Scientist: What surface does the binder cover? The target is a 3'-5' exoribonuclease from Massilia, possibly just one domain, and the binder is a 92-residue minibinder.

Target: MNLVFLDTEFTNFNNPELISIGLASSDSANFYAEVDYVASSCSEFVHKVVVPLLSCNSQISTEHLRDKILRWFDSIRGTSPIVICYDSDYDRILFLRLFDNNLPNFLILRSIGYRHINGVKRADFYLSNNLDEHHALNDAMALRYAFRGWTRTVR

Starting binder: MTDAELIREARRLMRSHDSQERGTVLWVIQEGRRDAGGGPLSPEQEREAARKLRAGFPSSPELARIGIRLAELAWRAESEAAFRQIIRALRQ

Colleague: It covers an aromatic patch, target F10, F13, F45 and Y90, bordered by charged residues and Y114. Binder helix 2 and the loop before it make most of the contact. All structures and binding effects here are computed, not measured, and may be mistaken.

Scientist: What happens with R15S in helix 1, D18Y in the following loop and E31Y in helix 2?

Colleague: That design scores far below the start, our first reference, and has no reliable placement. Binder R15 originally rests against target Y114, and D18 fits among target F10, S88 and Y90. Tyrosine may be too bulky there, though the mutations cannot be separated.

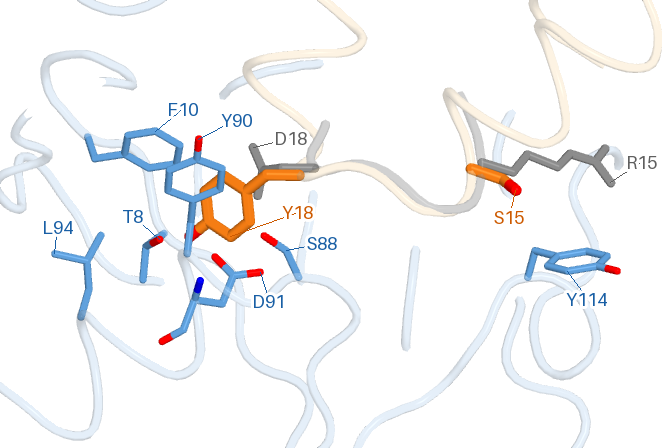
D18Y and R15S overlaid on the earlier pose near target F10, S88, Y90 and Y114, with old side chains gray, new ones orange and target residues blue. These views use one predicted model apiece and draw its polar contacts as dashes; only those that persist from model to model count as bonds in the text.

Scientist: And R12L and R15Y in helix 1, with D18Q?

Colleague: It comes out behind in the prediction. Binder L12 and Y15 both lie against target Y114, and Y15 reaches R122. Q18 trades aspartate's hydrogen bond to target S88 for bonds to D7, D91 and the T8 backbone. These added contacts don't explain the decline.

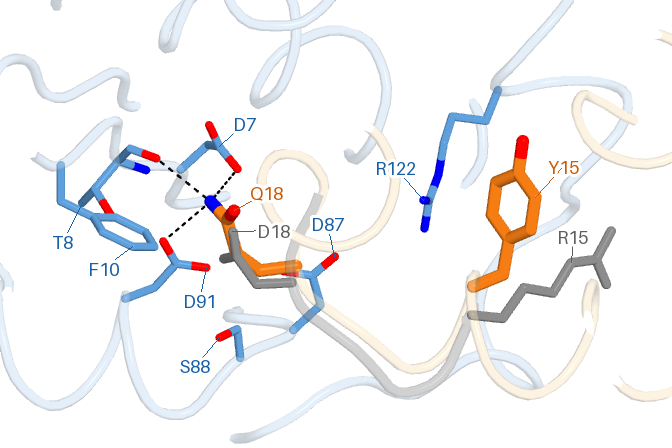
D18Q and R15Y near target D7, T8, D91 and R122.

Scientist: What about D18S, E21Q in helix 2 and I87M in helix 5?

Colleague: This one scores above the start and becomes the reference. Binder S18 only grazes the target, but removes a negative charge beside target D91, plausibly easing repulsion. Q21 keeps contact with target F13 while leaving Y90, and M87 is off the interface. Binder S19 and Q20 gain hydrogen bonds to target D139 and E9.

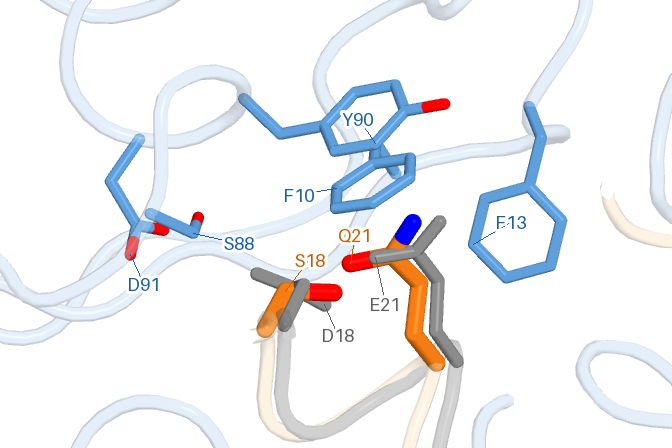
D18S and E21Q beside target F10, F13, Y90 and D91.

Scientist: Suppose we add S18H with Q20W, Q21N and G23S in helix 2?

Colleague: The design falls far behind in the prediction, without a trustworthy pose. In the reference, binder Q20 also hydrogen-bonds to the target F10 backbone, nestled among F10, F13, F45 and V46. Tryptophan probably cannot reproduce that fit, although any of these mutations could contribute.

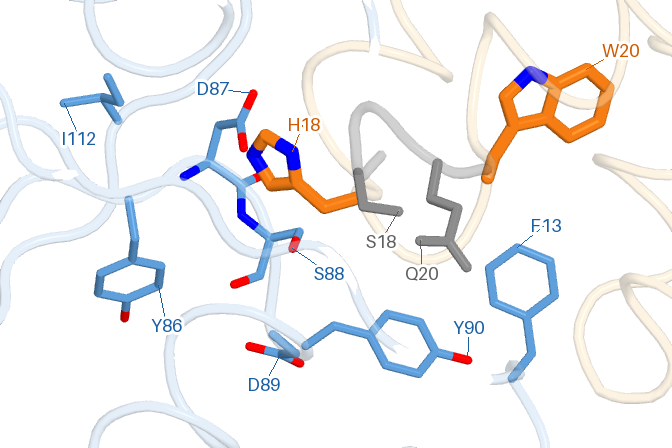
Q20W and S18H overlaid on the earlier pose near target F13, S88 and Y90.

Scientist: How do S16D in helix 1, Q20K and Q21E fare?

Colleague: They score far below the reference. Binder K20 forms a salt bridge with target E9, but loses the F10 backbone bond and contact with F45 and V46, and the pose shifts. E21 regains target Y90, while D16 stays clear. Charge pairing seems a poor substitute for glutamine's fit.

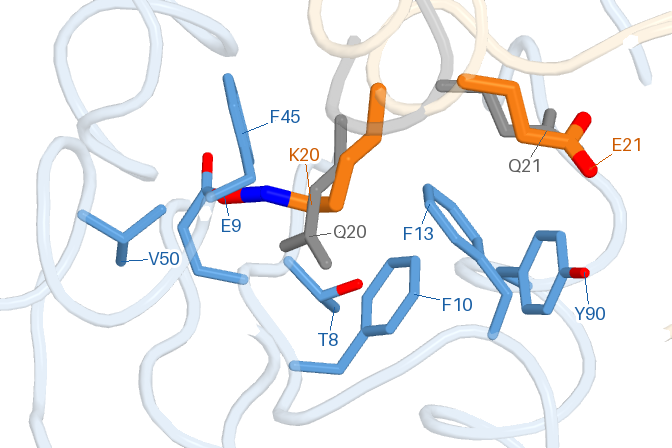
Q20K and Q21E near target E9, F10, F13 and Y90.

Scientist: And S16N and S18H, with R22D in helix 2?

Colleague: That comes out well behind in the prediction. Binder H18 hydrogen-bonds to target D91 and the T8 backbone, and N16 makes no lasting contact. D22 gives up arginine's salt bridge to target D87, and Q20 loses its bond to E9. Those losses may outweigh relieving the repulsion between binder R22 and target R122.

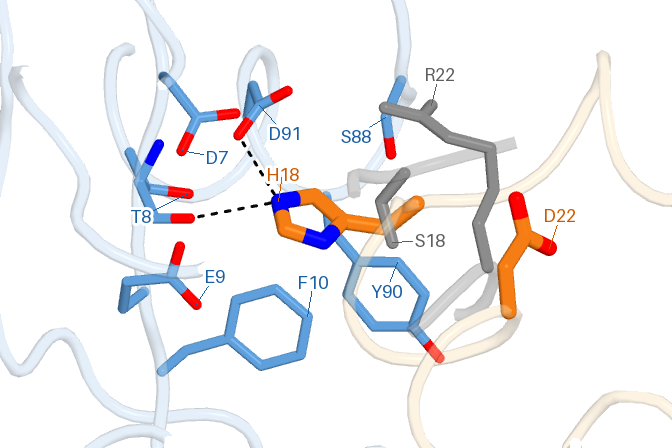
S18H and R22D near target T8, F10, S88 and D91.

Scientist: What of A4E in helix 1, T24I in helix 2, P40R in a loop and G56L in helix 3?

Colleague: The design comes out ahead in the prediction, so all four carry forward. Like threonine, binder I24 sits against target F13 and F45, but replaces a hydroxyl with hydrocarbon, which should suit those rings. L56 just brushes target F13, which binder F57 no longer contacts. E4 and R40 are off the interface. I24 is a plausible contributor, but isn't tested alone.

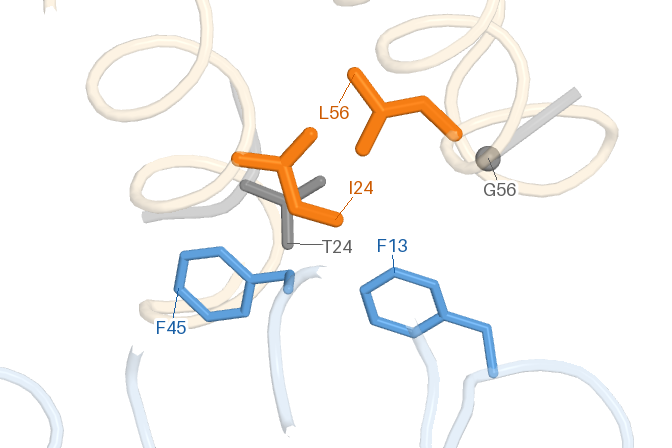
T24I and G56L beside target F13 and F45.

Scientist: How about L6Y in helix 1, F57L in the loop after helix 3 and I66V in helix 4?

Colleague: It scores above the reference and replaces it. Binder L57 gains a faint contact with target F13, while positions 6 and 66 remain away from the target. The contacts offer little explanation.

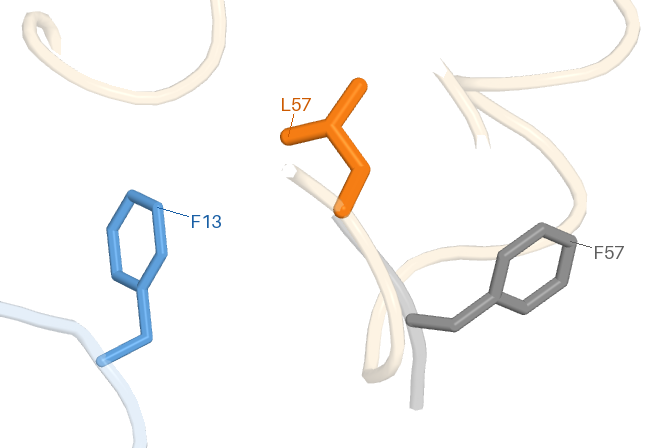
F57L near target F13.

Scientist: And R15Q and I24L, with R91W in helix 5?

Colleague: Together they score below the reference. Binder W91 turns a marginal contact into a broad one with target A123, Y126, L127 and E133, and Q15 stays against Y114. However, L24 keeps target F45 but loses F13, and binder K52 loses its salt bridge to target E44. Gains at the edge apparently don't compensate.

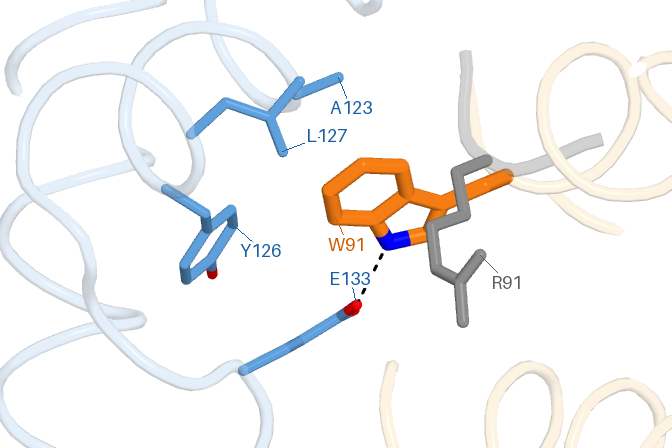
R91W among target A123, Y126, L127 and E133.

Scientist: What do Q20Y and G23K do alongside K52Y in helix 3?

Colleague: They put the design far behind in the prediction, with its placement uncertain. They remove binder Q20's backbone-binding amide and K52's charge partnering target E44. Lysine also adds a long side chain where G23 skims target F45 and H134, so crowding is possible.

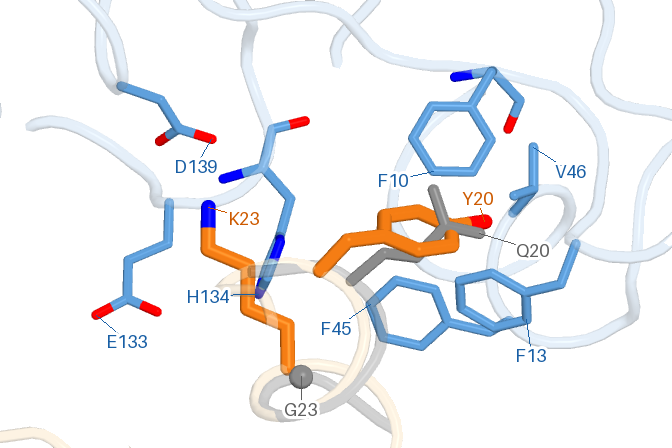
Q20Y and G23K overlaid on the earlier pose near target F10, F13, F45 and H134.

Scientist: What about R22Y, I24L and R91Q?

Colleague: This design scores far below the reference. Binder Y22 replaces a repulsion from target R122 with hydrogen bonds to R122 and E133, while Q91 only grazes A123. L24 again loses target F13, suggesting isoleucine's branching fits better, though the contacts don't explain so large a drop.

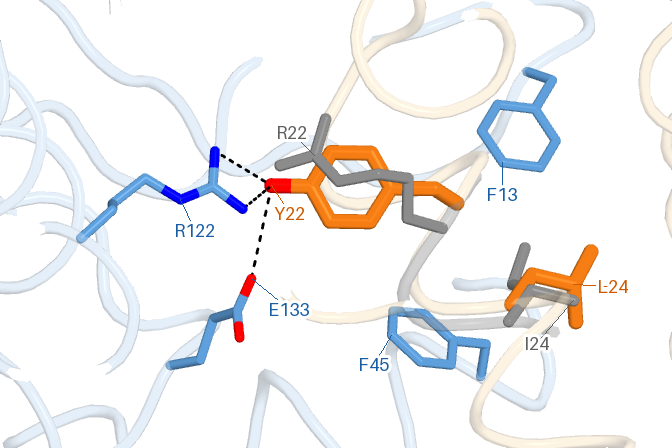
I24L and R22Y near target F13, F45, R122 and E133.

Scientist: And Q20M, G23I and L57V, with Q92M at the binder's tail?

Colleague: The prediction puts it far behind, with no dependable pose. Methionine resembles glutamine in size but cannot make its bond to the target F10 backbone, and isoleucine may crowd target F45 and H134. Binder positions 57 and 92 have only faint contacts to lose.

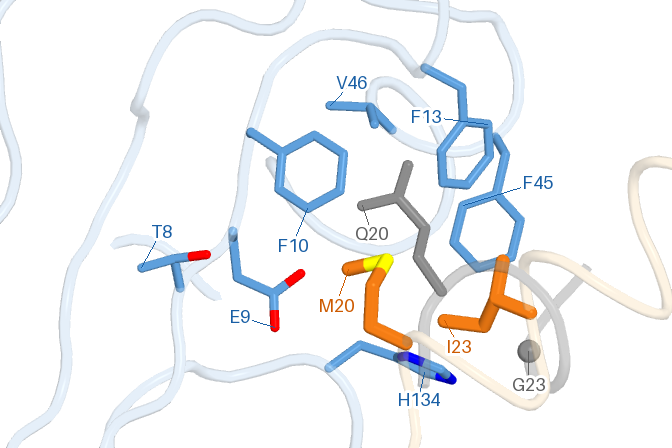
Q20M and G23I near target F10, F13, F45 and H134.

Scientist: What happens with Q20V, Q21W, I24M and W27D, all in helix 2?

Colleague: They score far below the reference, and the binder cannot be placed reliably. Binder W27 normally covers target E44, F45, K48 and V49. Aspartate removes that broad surface and could repel E44. With the residues against target F13 also changed, no single cause stands out.

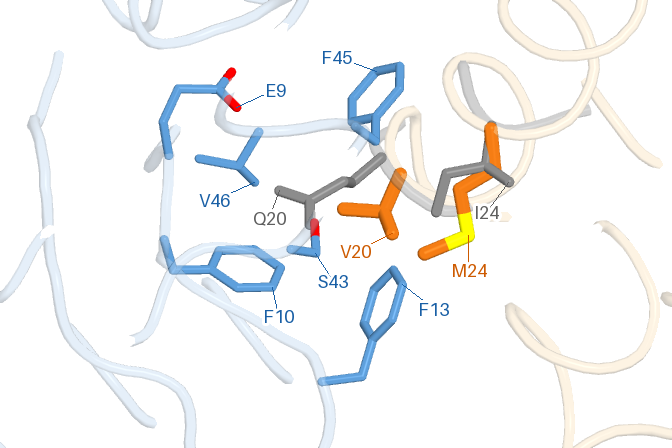
Q20V and I24M overlaid on the earlier pose near target F10, F13 and F45.

Scientist: How do the loop mutations L41P and S59N fare with A89R in helix 5?

Colleague: They come out ahead in the prediction, giving a new reference. Where serine only brushes target Y90, binder N59 hydrogen-bonds to the F13 backbone. Its longer amide may anchor this loop. P41 and R89 don't engage the target, but could help indirectly.

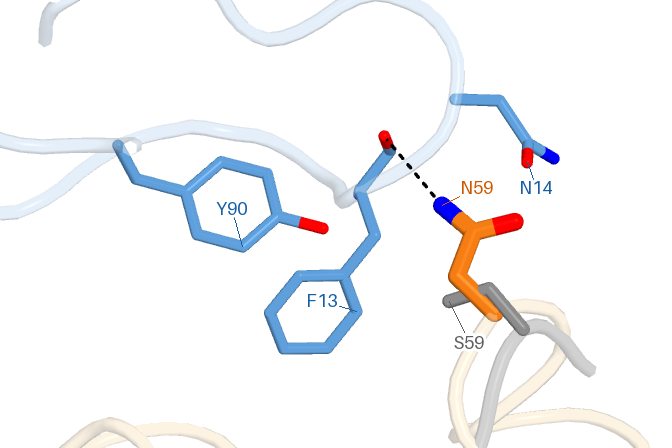
S59N near target F13, N14 and Y90.

Scientist: And Q21E, I24T, L56R and N59S?

Colleague: That design scores far below the reference. Binder E21 still meets target F13, but T24 loosens from F13 and F45, and S59 loses the backbone bond. R56 only grazes target E44, where leucine sits snugly, and binder K52's salt bridge disappears. This fits with positions 24 and 59 mattering, without isolating either.

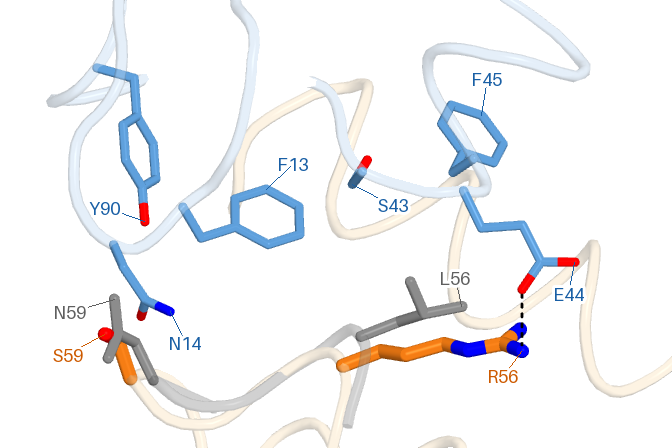
N59S and L56R near target F13, N14, E44 and Y90.

Scientist: Which design is best overall?

Colleague: The one carrying A4E, L6Y, D18S, E21Q, T24I, P40R, L41P, G56L, F57L, S59N, I66V, I87M and A89R. It scores far above the start, with a confidently modelled interface.

Final binder: MTDEEYIREARRLMRSHSSQQRGIVLWVIQEGRRDAGGGRPSPEQEREAARKLRALLPNSPELARVGIRLAELAWRAESEAAFRQIMRRLRQ

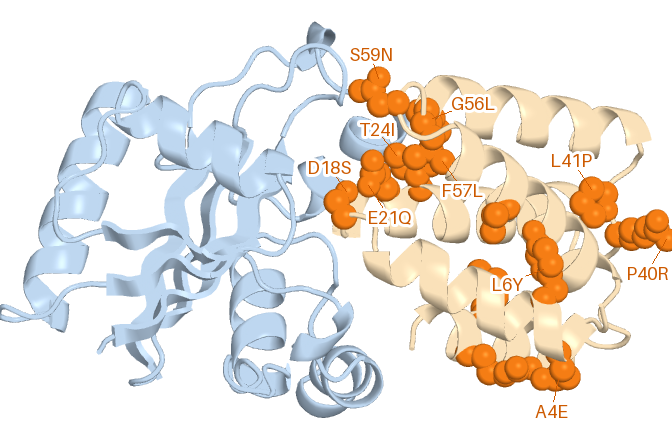
The whole final complex, with the target pale blue, the binder pale orange and side chains that differ from the start as orange spheres.

Scientist: So what does this target want from a binder?

Colleague: The predictions favor a close fit around target F13 and F45: a branched, nonpolar isoleucine at binder position 24, a broad tryptophan at 27 and a neutral glutamine at 21. Amides at binder 20 and 59 bond to the backbone of target F10 and F13. At the edges, binder K52 and L56 meet target E44, and R15 rests on Y114. Binder position 18 does best small and uncharged.

The predictions disfavor replacing binder Q20 or R22, enlarging G23, adding rings at 18 and putting leucine at 24. These mutations always come in groups, so each lesson is an inference. Extra contacts elsewhere are no guarantee of better predicted binding, particularly when the fit around target F10, F13 and F45 suffers.